Biochemist: The target is a dehydrogenase from Diptera, with this sequence: MERWRGKVAIVTGASSGIGAVTVKALANAGMITFGLARRVERVDELKKDLSAEAVDRLHSVRCDVTKEEDILAAFQLVEEKCGGVDVLINNAGQLKGAVSVLDAGNTQVIRDVIDTNVVGLALCSREAFQSMKRRSVDGHIVHINSILGHTVATTGKLNVYPASKFAVTALTETMRHELRLAGTKIKVTSISPG

The starting design is an 80-residue minibinder: DEEIEEEARRKAKEFFESGGSPASLIVALIIEQVEEYGLYGDLNIPLPISDEMDDEEEKFEIVYETLVRVIRESEEARRQ

This is the structural model for those sequences.
Amino acid sequence: MERWRGKVAIVTGASSGIGAVTVKALANAGMITFGLARRVERVDELKKDLSAEAVDRLHSVRCDVTKEEDILAAFQLVEEKCGGVDVLINNAGQLKGAVSVLDAGNTQVIRDVIDTNVVGLALCSREAFQSMKRRSVDGHIVHINSILGHTVATTGKLNVYPASKFAVTALTETMRHELRLAGTKIKVTSISPG
Amino acid sequence: DEEIEEEARRKAKEFFESGGSPASLIVALIIEQVEEYGLYGDLNIPLPISDEMDDEEEKFEIVYETLVRVIRESEEARRQ
């Protein structure tokens, strides 16, 4: 409980859903919280729900996790303003339903899903690790995965979404292994909602 | 270990009495790890709960069993 008070959190996909509720809760709990989203005005609107003390802890940053330059700029901003990230929550994700993985003309759906759910998560995790390593911080990385990262649906058309979440399952274990090999105490939590 | 089971039961009741969505439950678990357990360990938190489920007792048992495991793993990790 005192471990993270005053420490720095980054939450991707912070404008709605789990991400929006998470940034509010972390700021209320005493973390300096950066909500990354494409539509930063929606993150700023969340401040209306915070106490006066917590409102100053929540910061919005425009970031498209499919764009590496946005990720680099966001993590650099956090480094400059607060010294660097201590807890990363990889929440940004896309489910593009009603598309078969075998449909003609589906290339952009495939790329969008993989670039957000897998590439963006990996690159954000890399930047968090590099910051934690430079500062010798025993930080934490959280992946918002899915039950579809452990099984596939037998109904519906979910294109490559289950494949992307299985990749997150694998990346969770890969990152744990590499963090141990690097001699760190940085830990990885995977949450798989249904 | 009765203390962990009692705590998990109490927290499961709190989550369901709050009337929260599956998203709220995920957030509550994150905050619990931040405030109570300190995020010391590698954790895997399965929450196979969906809005399509209509058996409230089944949902409660899933949350309760998940909390028991998460609390146990978190305490073991803190001691390392």

Structural biologist: Every structure and effect here is a model's prediction, with no lab measurement behind it.

Biochemist: The first trial makes the binder mutation I45M. What happens?

Structural biologist: I45, in the binder's strand, rests against target T189 and I191 and pairs its backbone with target S190 and S192. The mutation is predicted to be strongly deleterious, and the model finds no reliable placement for the binder. Methionine is also hydrophobic, so isoleucine's branched, strand-favoring shape may be what matters. The starting design remains the template, the running best on which each trial builds.

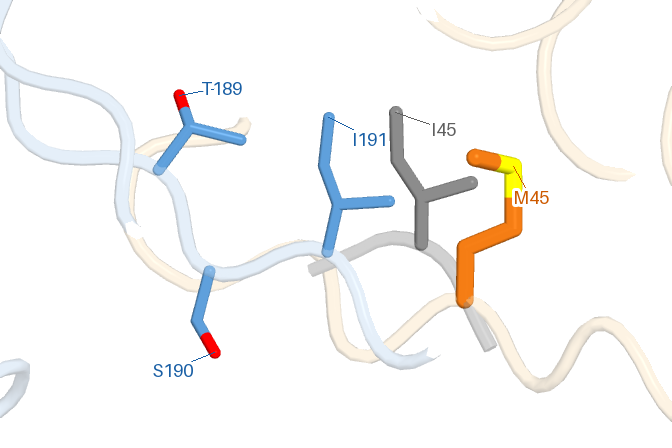
I45M beside target T189, S190 and I191, with the old side chain gray, the new one orange and target residues blue. Here and below, any dashes link polar atoms that lie close in one sampled model; the description keeps to bonds found in a majority of the models.

Biochemist: What about D42P with I45K?

Structural biologist: Besides I45 and its strand contacts, this changes binder loop residue D42, which forms salt bridges with target R176 and R180, touches K187 and hydrogen-bonds to the V188 backbone. Computed binding goes down sharply, leaving no trustworthy pose. Proline removes the negative charge and lysine puts a positive one beside target I191, so either could be responsible.

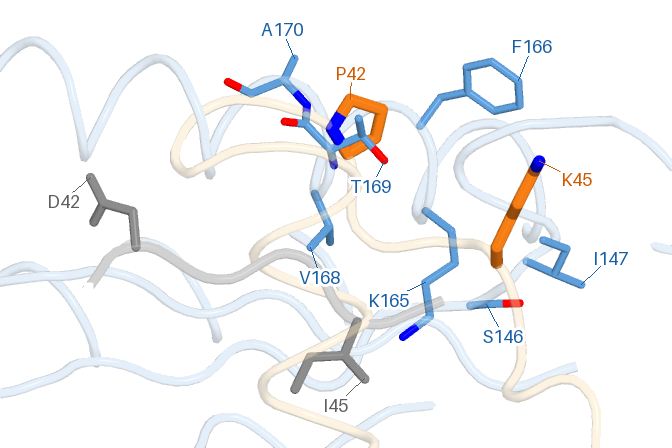
The D42P and I45K variant laid onto the template's pose, with target residues including I147, K165, F166 and T169.

Biochemist: And N44W with I45T?

Structural biologist: Binder N44 hydrogen-bonds to target R176, while its neighbor I45 covers target T189 and I191. The predicted effect is strongly negative, and the binder's position becomes uncertain. Threonine is branched but smaller and more polar than isoleucine, and tryptophan adds considerable bulk. Both are plausible costs that this trial cannot separate.

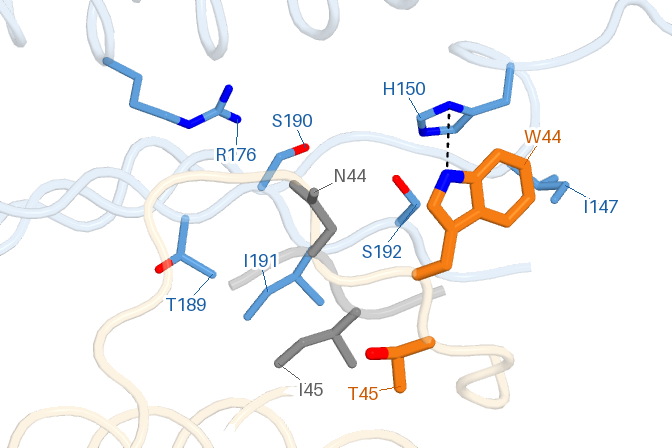
N44W and I45T, with target residues including R176, T189, I191 and S192.

Biochemist: How do I26T and L43G fare together?

Structural biologist: I26, in the binder's second helix, touches target I18 and P193. L43, in its strand, leans on target T189 and makes backbone hydrogen bonds to R176, V188 and S190. By the model, the variant is less likely to bind, and no dependable pose emerges. Both mutations remove hydrophobic surface, and glycine may also loosen the strand.

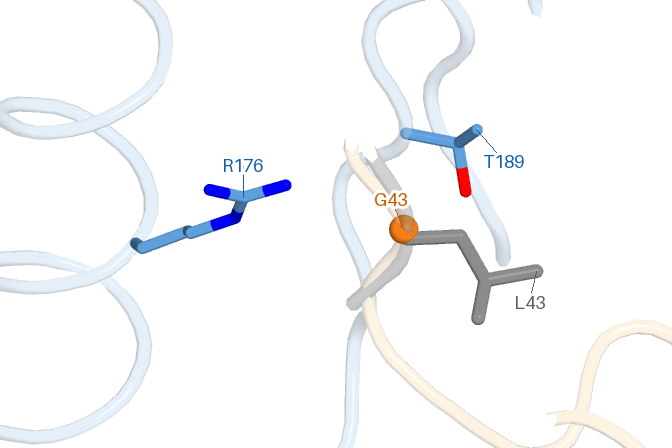
L43G beside target R176 and T189.

Biochemist: What does V34I do?

Structural biologist: V34, in the same binder helix, touches target W4. The mutation is predicted to be beneficial and enters the template. I34 reaches target M1 and H140 as well as W4, and its backbone hydrogen-bonds to W4, so the extra carbon probably fills this site better. Nearby, binder Q33 gains contact with target T189, binder I31 trades target A25 for M1, and binder E35 loses its contacts with target M1 and A29.

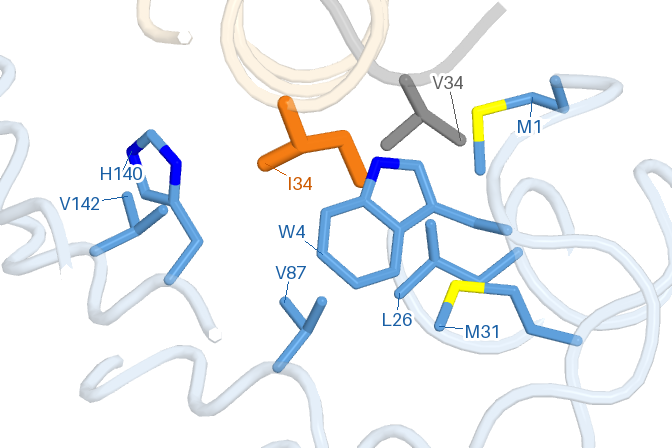
V34I among target residues including M1, W4, V87 and H140.

Biochemist: What follows from G41V?

Structural biologist: G41 lies in the binder loop between helix and strand, only grazing target K187. Computed binding falls steeply, and the model cannot settle on a pose. With so little contact to lose, the likely cause is backbone geometry, since glycine allows turns that valine resists.

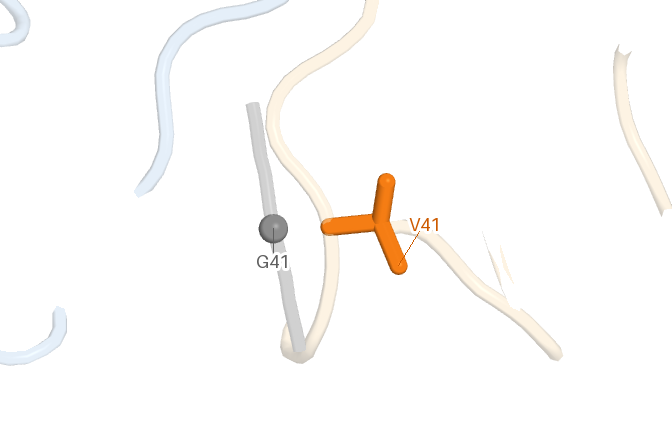
G41V, with no target residue close enough to be drawn.

Biochemist: And L39F, in that same loop?

Structural biologist: In the template, L39 lies against target R3. The predicted effect is large and negative. Yet F39 still touches R3, and binder E35 gains a hydrogen bond to the backbone of target M1. The contacts don't explain this result.

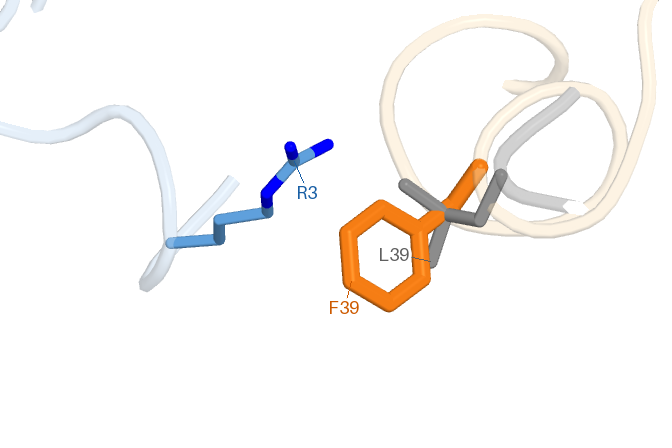
L39F beside target R3.

Biochemist: How does Q33V turn out?

Structural biologist: Q33, in the binder's second helix, touches target T189 and hydrogen-bonds to it. Computed binding goes up greatly, so the template now carries Q33V and V34I. V33 keeps the contact without the hydrogen bond. Binder E35 gains hydrogen bonds to the backbone of target E2 and R3, while binder I30 loses target I191. A compact nonpolar side chain may suit the methyl group of T189 and let the helix settle better.

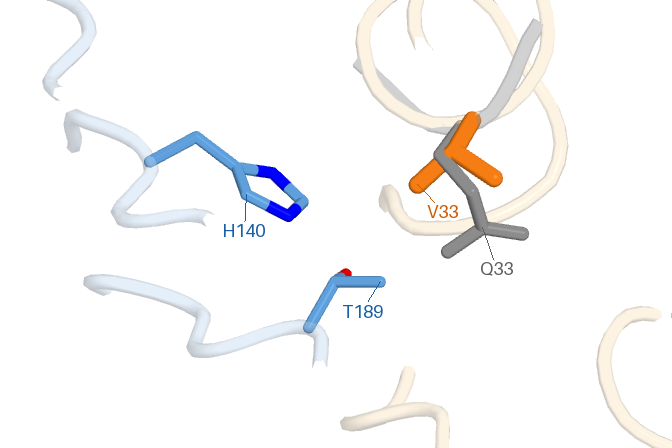
Q33V beside target H140 and T189.

Biochemist: What about L29D with V33N?

Structural biologist: These binder helix residues lie against target I191 and T189, respectively. The pair is predicted to be strongly deleterious, with no convincing pose. Burying a charge and an amide means stripping away their water, a cost this patch probably cannot repay. Their individual shares are unknown.

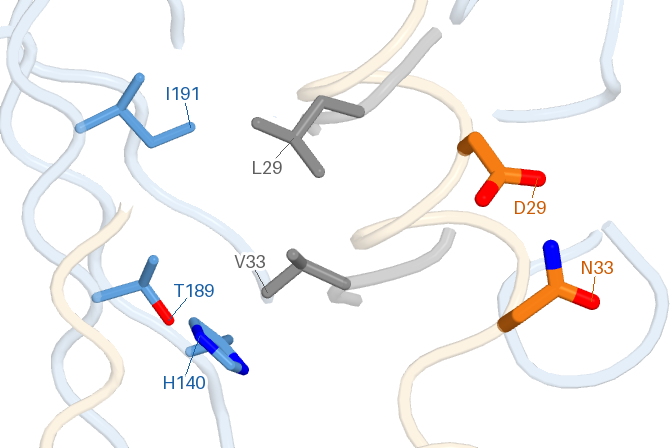
The L29D and V33N variant laid onto the template's pose, with target H140, T189 and I191.

Biochemist: What happens with I34L?

Structural biologist: Binder I34 now touches target M1, W4, V87 and H140. The mutation is predicted to be neutral, so the template keeps isoleucine. Leucine retains those contacts and the backbone hydrogen bond to W4, although binder E35 loses its bonds to the backbone of target E2 and R3. The site seems to accept either shape at this hydrophobic size.

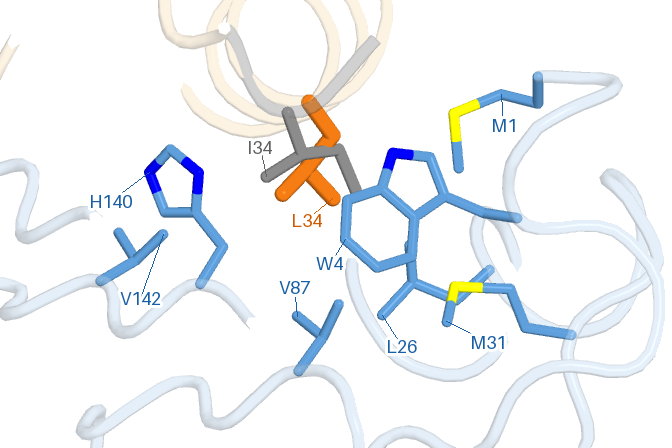
I34L among target residues including M1, W4, V87 and H140.

Biochemist: And V33I?

Structural biologist: Binder V33 rests on target T189. With isoleucine there, the design is far less likely to bind, by the model. I33 still touches T189, but target I191 now meets binder I30 instead of L29. The added carbon may nudge the helix out of position, though that is a modest rearrangement for so large an effect.

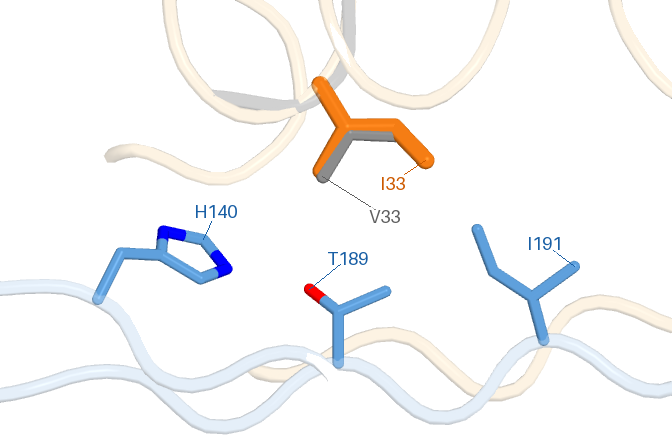
V33I beside target H140, T189 and I191.

Biochemist: What comes of G20S with V27A?

Structural biologist: Binder G20 is a loop residue with no consistent target contact, and V27, in the second helix, touches target V21 and T22. The predicted effect is positive, and both mutations join the template. S20 makes no lasting contact either, A27 keeps both partners, and binder I31 gains target A25 and L26. Alanine may let the helices sit closer, but neither mutation appears alone, so the credit stays with the pair.

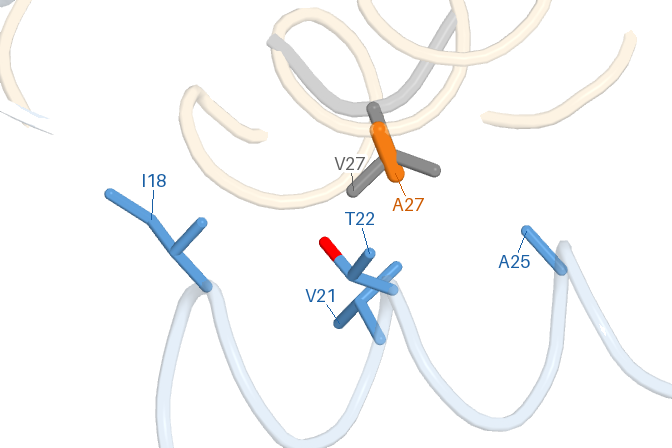
V27A beside target I18, V21, T22 and A25.

Biochemist: What does I45W do to this template?

Structural biologist: Binder I45 still covers target T189 and I191 and pairs with the backbone of S190 and S192. Computed binding drops sharply. Of those contacts, W45 keeps only the S192 pairing. Elsewhere, binder I31 and E35 lose contacts while I30 and Y40 gain others, suggesting that the large ring doesn't fit and displaces the binder.

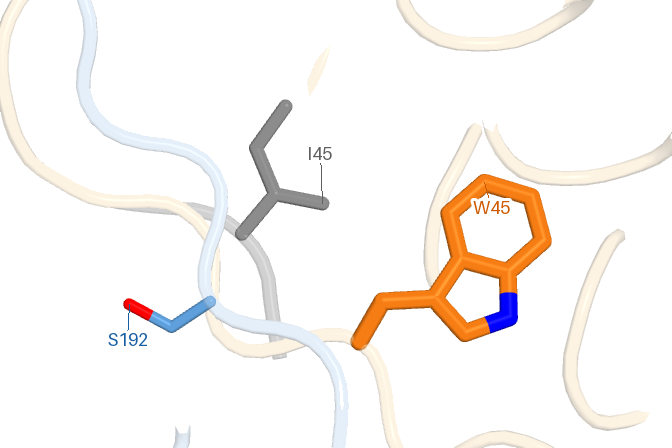
I45W beside target S192, with the old binder laid onto the new pose.

Biochemist: How about I30F with G41D?

Structural biologist: Binder I30 reaches from the helix to target I89, while G41 just brushes target K187. Together the mutations are predicted to be highly deleterious, and the binder has no reliable placement. Phenylalanine may crowd the helix face, or the loop may need its glycine, as G41V suggests.

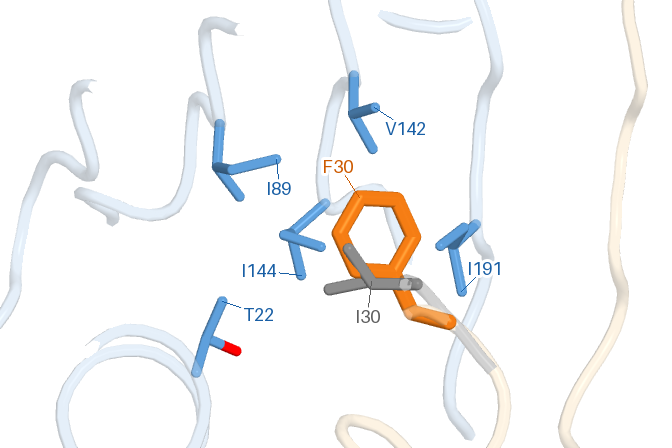
I30F among target T22, I89, V142, I144 and I191.

Biochemist: And I31N with L39Y?

Structural biologist: Binder I31, in the helix, touches target M1, A25 and L26, and binder L39 touches target R3. The predicted effect is neutral, and the template stands. N31 keeps only M1, Y39 stays against R3, and binder E36 gains a salt bridge with R3, which might offset the lost packing. Given this result, the cost of L39F can't be read as a general rule against aromatic rings there.

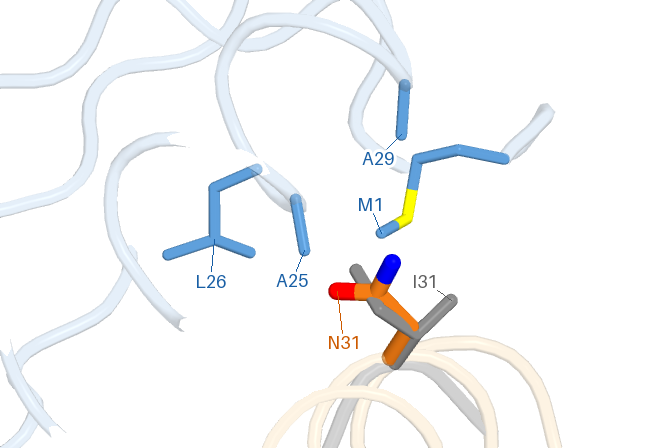
I31N beside target M1, A25, L26 and A29.

Biochemist: What happens with D42F?

Structural biologist: Binder D42 holds its salt bridges with target R176 and R180 and its hydrogen bond to the V188 backbone. Computed binding goes down. F42 loses the salt bridges, lies against target T189 and pairs its backbone with V188 and S190, while binder L43 moves against target T172 and E173. The strand appears to slip in register without the acidic anchor.

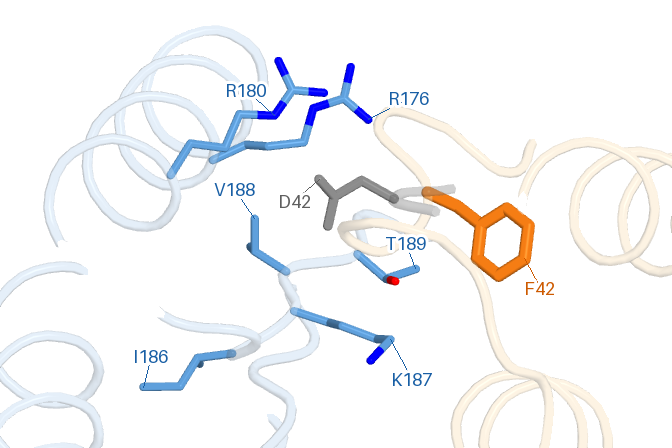
D42F with target residues including R176, R180, V188 and T189.

Biochemist: Which design comes out best overall?

Structural biologist: The template carrying G20S, V27A, Q33V and V34I, which has a confidently modelled interface and is predicted to be far more likely to bind than the start. Its sequence is: DEEIEEEARRKAKEFFESGSSPASLIAALIIEVIEEYGLYGDLNIPLPISDEMDDEEEKFEIVYETLVRVIRESEEARRQ

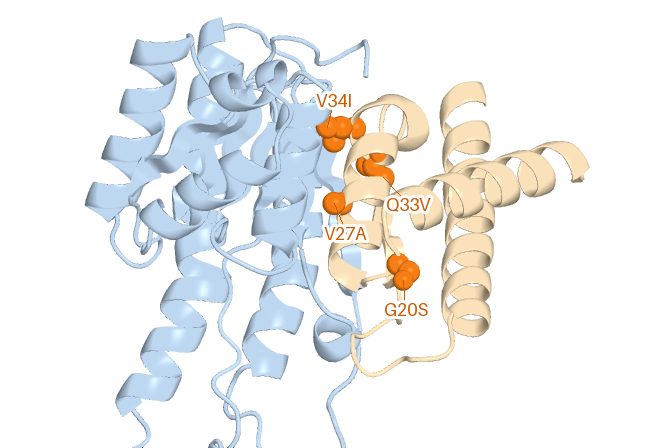
The whole final complex, with the target pale blue, the binder pale orange and the side chains that differ from the start as orange spheres.

Biochemist: So what does this target want from a binder?

Structural biologist: The predictions favor a helix with closely sized nonpolar side chains, beside a strand that pairs with the target backbone from S190 to G194. On the binder helix, they favor isoleucine or leucine at 34, against target M1, W4, V87 and H140, and valine at 33, against target T189. Alanine at 27 does well, at least alongside serine at 20. Binder I26, L29 and I30 look worth keeping, though that evidence comes only from paired mutations.

In the binder's strand and the loop before it, the predictions favor isoleucine at 45 over target T189 and I191, aspartate at 42 facing target R176 and R180, and glycine at 41. They argue against methionine or tryptophan at 45, glutamine or isoleucine at 33, phenylalanine at 39 or 42, valine at 41, and polar residues at 29 and 33 together. Shape seems to matter as much as hydrophobicity: the same change from valine to isoleucine raises computed binding at 34 and sharply lowers it at 33.